Single swaps in a nanobody designed against an ABM domain-containing protein

The target is an ABM domain-containing protein from Sphingomonadales: MAFSFLSRFRIKGECEDEFLALAREMEVLAQQEPGTLHYKFFRLAEPGMFAVHESFVDQQADEAHMAYAHNRPLIARIVDCMDGAYERELLFDLEPHPKG

The starting nanobody, numbered sequentially along its chain, is: QVQLVESGGGLVQAGGSLRLSCAASGRTSSLDAMGWFRQAQGKEREFVATIDFRYGKTYYTNSVKGRFTISRDDATNTVYLQMNSLKPEDTAIYYCAAIRENGVISPGSPENYDYWGQGTQVTVSS

Predicted structure:
């Protein structure tokens, strides 16, 4: 039902202050997006490592989030701040599974 | 469920250029990334370049940075490798590879790629 995932990534040291500002701005904007259920950045225990939890009503809402005009330059700059690859893991609700 | 078909290989003189294409068909909406590996005779398969599909972020092995450019045409599910300033050591079979949805994007690790093409030969003569 919901389309949810966790992304983990490293941020270049020289970009960290900029990344934190961009992350805060993205969180504020996401609160105004129809179809966006949760959008929050986290610092991980390893220095320089971060995560973002994203949750949308469906996959089309994720596509809309990515296409929203004021999001695009912020997302692009965040991605440019990343050092290396990111890992993405889909998340599913802990609802009881249907009978198999 | 995903098929990858490479094209564009051939024989070229050192300093020349080639453009490889990889067309993906089948359940392509399930792909997170596509890229290129190469294998020279008698050597292990080596990472060359990858592009992720969510952000368009590109990754290259050090020996090709500045000479090779990976790109994607979203409309046709085709990924390209523009190879400039070719050297004899670029001679290899070039394989297209793809990472499926929920895969870990670790570009240098062939074990993270779920689908592979049959390869196209690139030969660079001195």

All structures and binding outcomes here are computational estimates, and none has been measured.

The first mutant carries T50L in the nanobody's CDR2, where T50 has no lasting contact with the target. Computed binding is essentially unchanged, and the starting design remains the parent. Leucine does not engage the target either, which probably explains why.

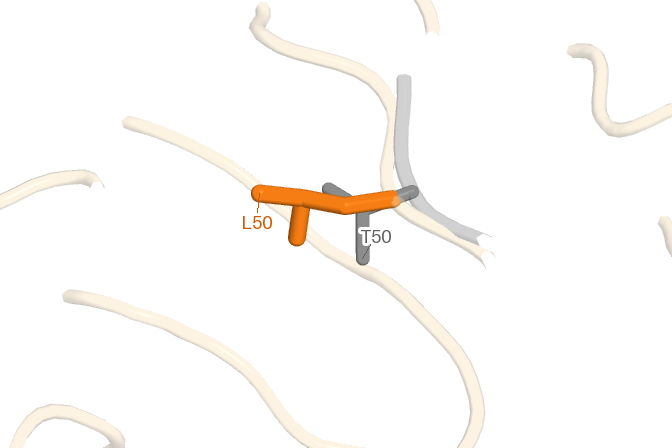
T50L, with the old side chain gray and the new one orange; target residues, blue in other close-ups, are too distant to be drawn. In every panel, a dashed line is a polar contact in that particular model; a bond that most other predictions lack is treated as absent in the text.

In CDR1, D32W replaces an aspartate that grazes the target's R88. The modelled interface is about as good as before, so the swap is not kept. Tryptophan rests against target R88 and L90, but added contact here apparently brings no net benefit.

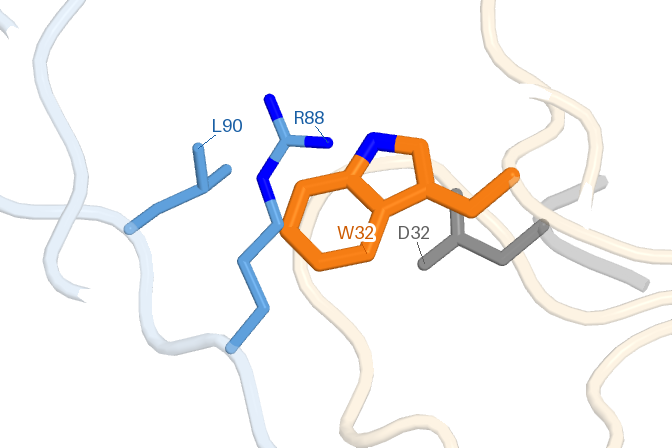
D32W with target residues R88 and L90.

Y55T alters a CDR2 tyrosine that nestles against M66, I75, V79 and Y86 of the target. Computed binding goes down sharply. The mutant cannot be placed reliably on the target, suggesting that threonine is too small or too polar for this hydrophobic patch.

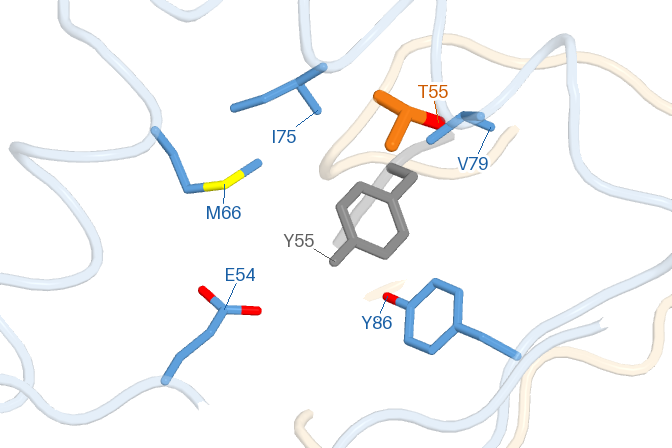
Y55T with target residues E54, M66, I75, V79 and Y86.

Also in CDR2, Y59S removes a ring that lies against the target's A85. The modelled interface improves, and this mutant becomes the parent. Serine still touches A85, while the nanobody's K57 gains hydrogen bonds to the target backbone at V79 and M82. A smaller side chain may let this part of CDR2 settle closer.

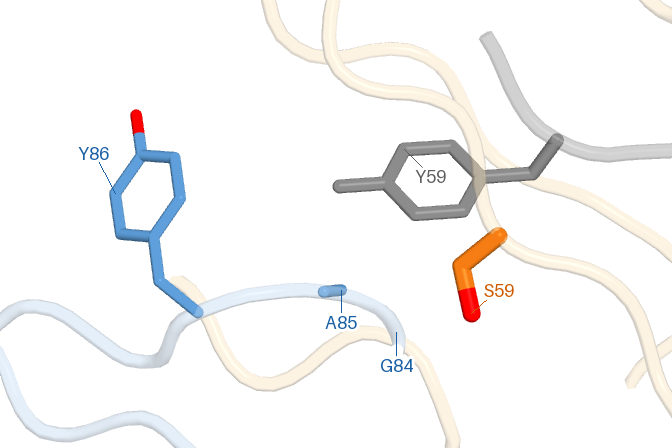
Y59S with target residues G84, A85 and Y86.

T50L is now made on the Y59S parent, where T50 still lacks a steady target contact. Computed binding holds level, and threonine stays. As before, leucine finds no regular partner across the interface.

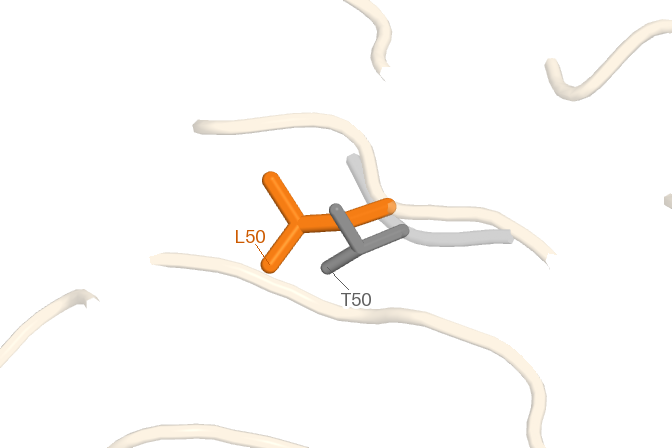
T50L on the Y59S parent, with no target residue near enough to draw.

In CDR3, I105P replaces an isoleucine that sits against target Y86 and R88 and shares a backbone-to-backbone hydrogen bond with R88. The modelled interface deteriorates. Proline only brushes target E87 and R88. It has no amide hydrogen to donate and restricts the backbone, although losing the isoleucine's packing may be explanation enough.

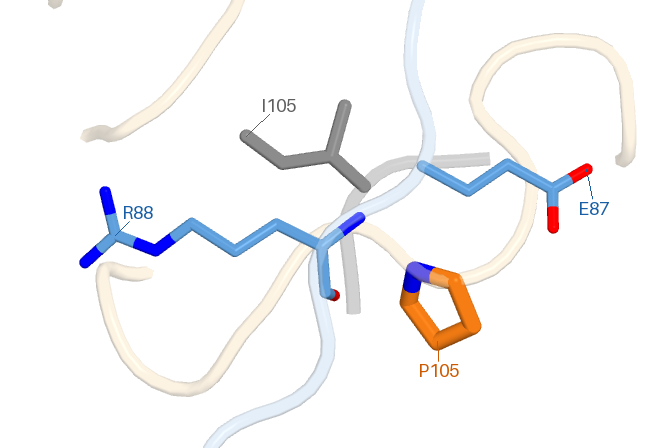
I105P with target E87 and R88, the parent overlaid on the mutant's pose.

The swap R54Y changes a CDR2 arginine that forms salt bridges with the target's E54 and D62, contacts its F5 and M66, and lies near its similarly charged R88. Computed binding goes down. Tyrosine hydrogen-bonds to D62 and rests on D62 and M66, but cannot form salt bridges. Pairing with the acidic residues seems to outweigh any repulsion from R88.

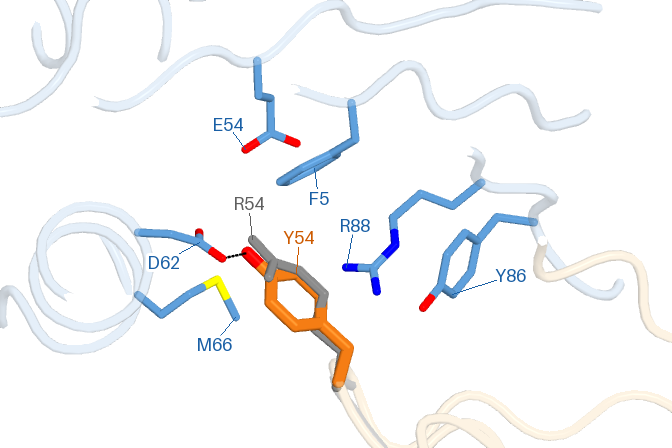
Nanobody swap R54Y with target residues F5, E54, D62, M66, Y86 and R88.

V104H exchanges a CDR3 valine that only skims the target's R88. There is no appreciable change in the modelled interface, and valine is retained. Histidine leans on target E89, apparently trading one modest contact for another.

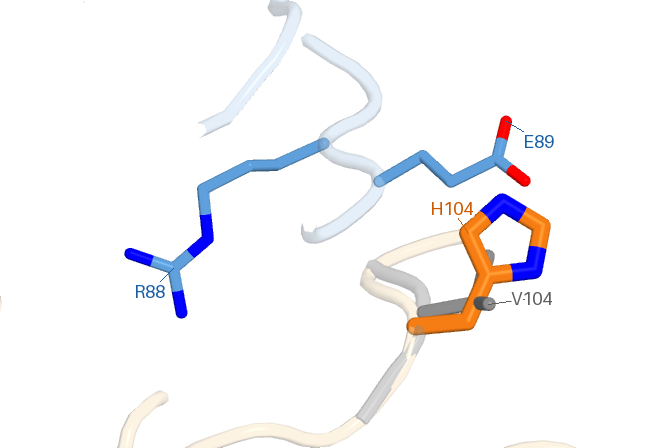
V104H with target residues R88 and E89.

Y55G strips away the side chain that meets target M66, I75, V79 and Y86. The modelled interface deteriorates severely. No dependable bound arrangement emerges, probably because glycine offers nothing to cover these residues.

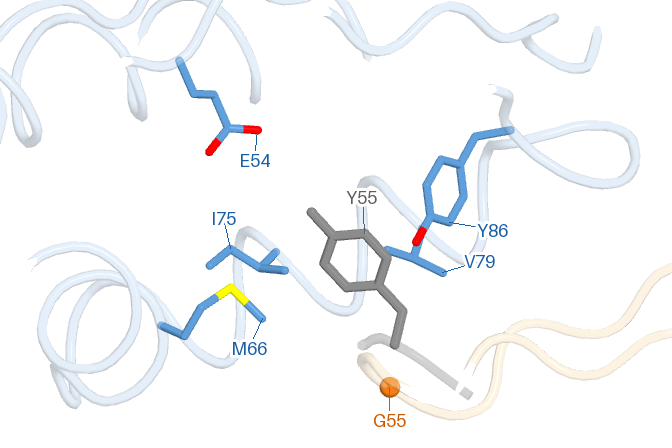
Y55G overlaid on the parent's pose, with target E54, M66, I75, V79 and Y86.

With Y55E, an acid takes the tyrosine's place against the same hydrophobic patch. Computed binding falls far below the parent's. The mutant's position is uncertain, but burying a charge among nonpolar side chains, near the target's own E54, would likely be costly.

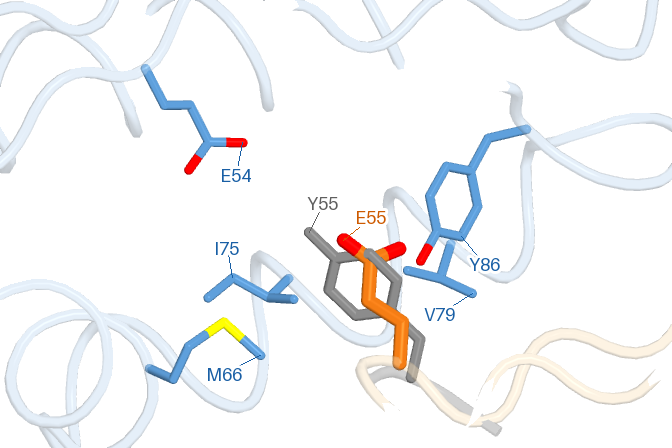
Y55E overlaid on the parent's pose, with target E54, M66, I75, V79 and Y86.

Y55N puts a neutral amide where the ring touches target M66, I75, V79 and Y86. The result is a large drop in computed binding. This mutant also lacks a trustworthy placement, which suggests that a short polar group suits the patch poorly even without a charge.

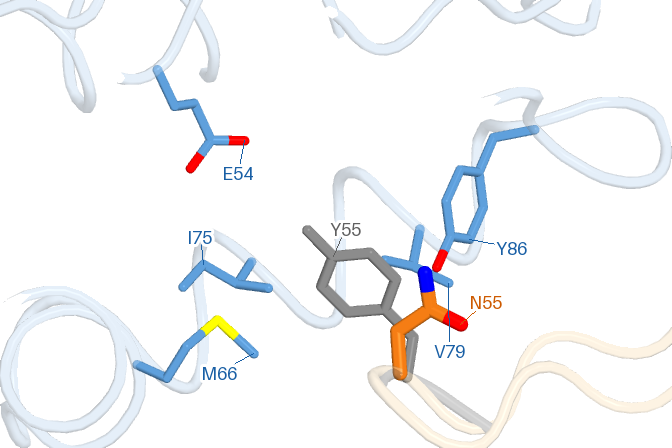
Y55N overlaid on the parent's pose, with target E54, M66, I75, V79 and Y86.

In Y55I, the tyrosine on that patch gives way to a branched hydrocarbon. Computed binding stays about the same, and the parent keeps tyrosine. Isoleucine fits against target V79, M82 and Y86. The nanobody's D52 loses its hydrogen bond to Y86, and its K57 bonds to the target backbone at G84 in place of V79 and M82. A sizeable hydrophobic side chain therefore seems able to serve without a ring, given some rearrangement nearby.

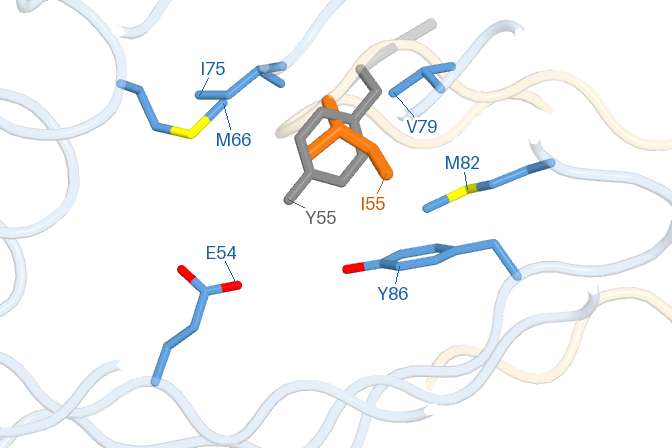
Y55I with target residues E54, M66, I75, V79, M82 and Y86.

I105G removes the CDR3 side chain lying on target Y86 and R88, at the residue whose backbone bonds to R88. Computed binding goes down. Glycine makes only glancing contact with target E87, the backbone bond disappears, and the nanobody's S106 loses its hydrogen bond to E87. Since glycine is chemically able to make the backbone bond, the isoleucine side chain probably holds this segment in position.

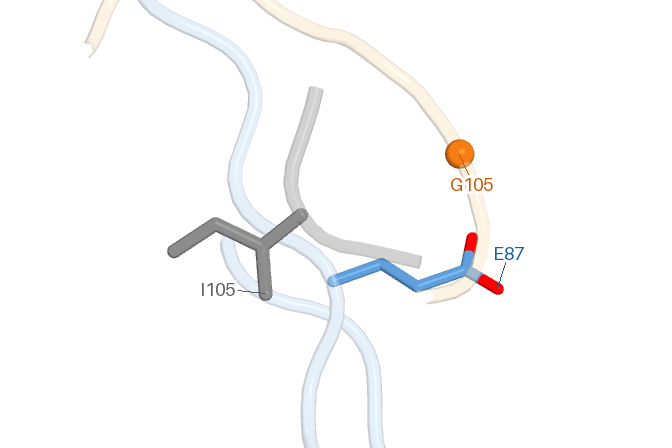
I105G with target E87, the parent overlaid on the mutant's pose.

I105K substitutes a long, charged side chain for the same isoleucine beside target Y86 and R88. With it, the modelled interface deteriorates. Lysine scarcely reaches target E87, and the nanobody's N102 comes away from target L90. Like proline and glycine, lysine appears unable to reproduce the isoleucine's hydrophobic fit.

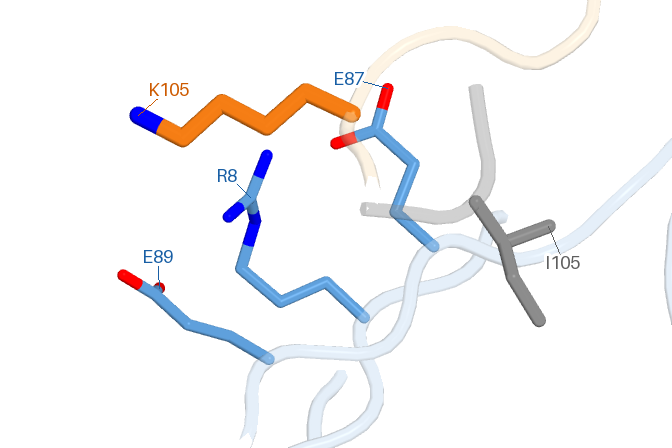
I105K with target R8, E87 and E89, the parent overlaid on the mutant's pose.

V104D introduces an acid where valine lightly touches the target's R88. Computed binding goes up substantially, and the mutant, which also carries Y59S, becomes the parent. Aspartate hydrogen-bonds to the target backbone at L90. Nearby, the backbone of nanobody G103 gains a hydrogen bond to target R88, and nanobody N102 moves from target L90 to target Q59, while nanobody S106 loses its bond to target E87. A carboxylate is a good acceptor for a backbone amide, and it may anchor CDR3 in a way that valine and histidine do not.

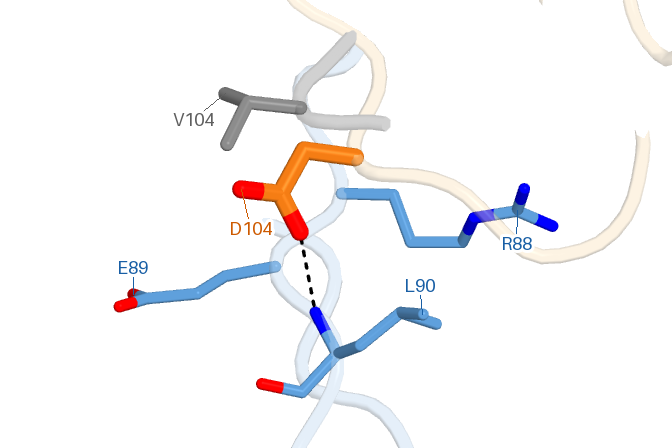
V104D with target residues R88, E89 and L90.

S59G deletes the small CDR2 side chain that rests on the target's A85. The modelled interface improves, making this mutant the parent. Glycine has only faint contact with A85, and nanobody N102 no longer packs against target Q59. These contacts do not explain the gain, although the trend from tyrosine through serine to glycine suggests that less bulk is favored.

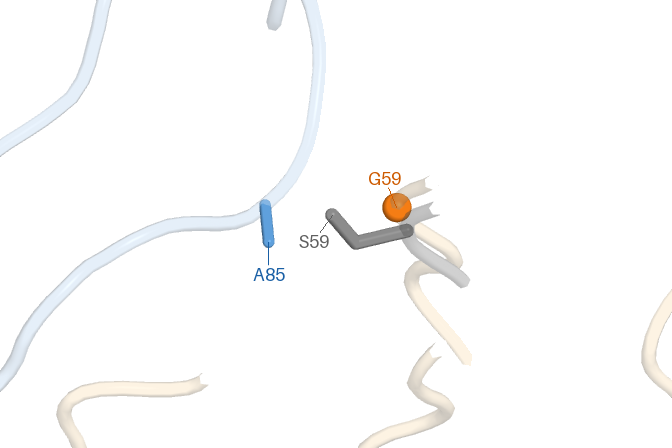
S59G with target residue A85.

Y55F removes just the hydroxyl from the tyrosine that contacts target M66, I75, V79 and Y86. Computed binding goes down, so tyrosine is kept. Phenylalanine touches the same residues, leaving the loss unexplained by contacts. The hydroxyl may help when the side chain is a ring, but isoleucine does without it on an earlier parent.

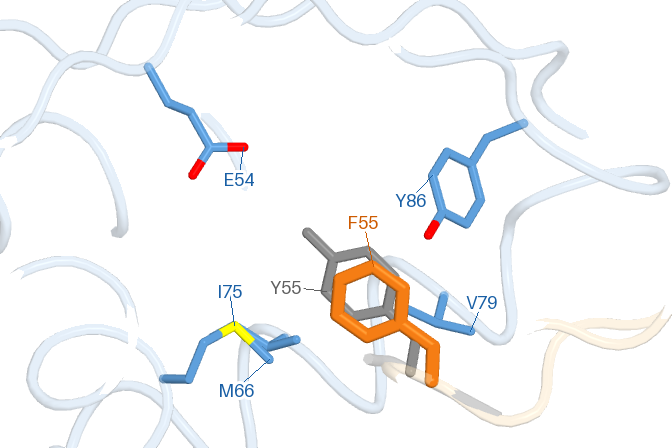
Y55F with target residues E54, M66, I75, V79 and Y86.

The best design overall differs from the start by Y59G and V104D, with far higher computed binding and a confidently predicted interface. Its sequence is: QVQLVESGGGLVQAGGSLRLSCAASGRTSSLDAMGWFRQAQGKEREFVATIDFRYGKTGYTNSVKGRFTISRDDATNTVYLQMNSLKPEDTAIYYCAAIRENGDISPGSPENYDYWGQGTQVTVSS

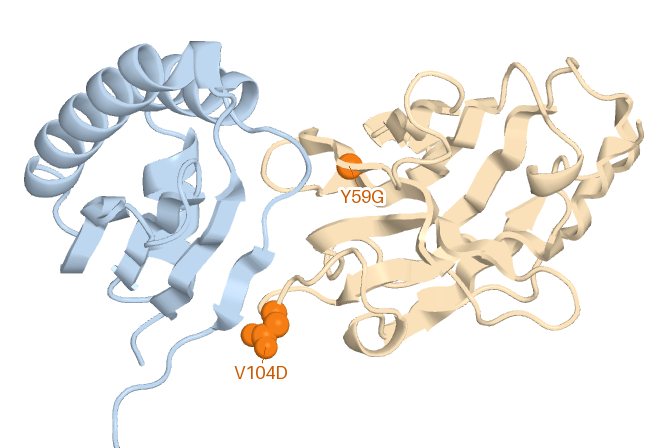
The whole final complex, with the target pale blue, the nanobody pale orange and the changed residues, Y59G and V104D, as orange spheres.

The predictions favor a binder that holds this target mainly through CDR2 and CDR3. In CDR2, position 55 needs a sizeable, largely hydrophobic side chain for the patch of target M66, I75, V79 and Y86. Tyrosine serves, isoleucine is comparable on the parent where it is tried, and phenylalanine does less well. Arginine is favored at position 54, where it pairs with target E54 and D62. Around these, nanobody D52 hydrogen-bonds to target Y86 and nanobody K57 to the target backbone at V79 and M82, although neither is tested by a swap. Position 59 does best with glycine among the residues tried.

In CDR3, the predictions favor hydrogen bonding along the target's R88 to L90 stretch, through the backbone of G103, an aspartate at 104, and an isoleucine at 105 that also lies against target Y86 and R88. They argue against small polar residues, glycine or an acid at 55, losing the positive charge at 54, bulk at 59, and proline, glycine or lysine at 105. Leucine at 50, tryptophan at 32 and histidine at 104 bring no predicted gain.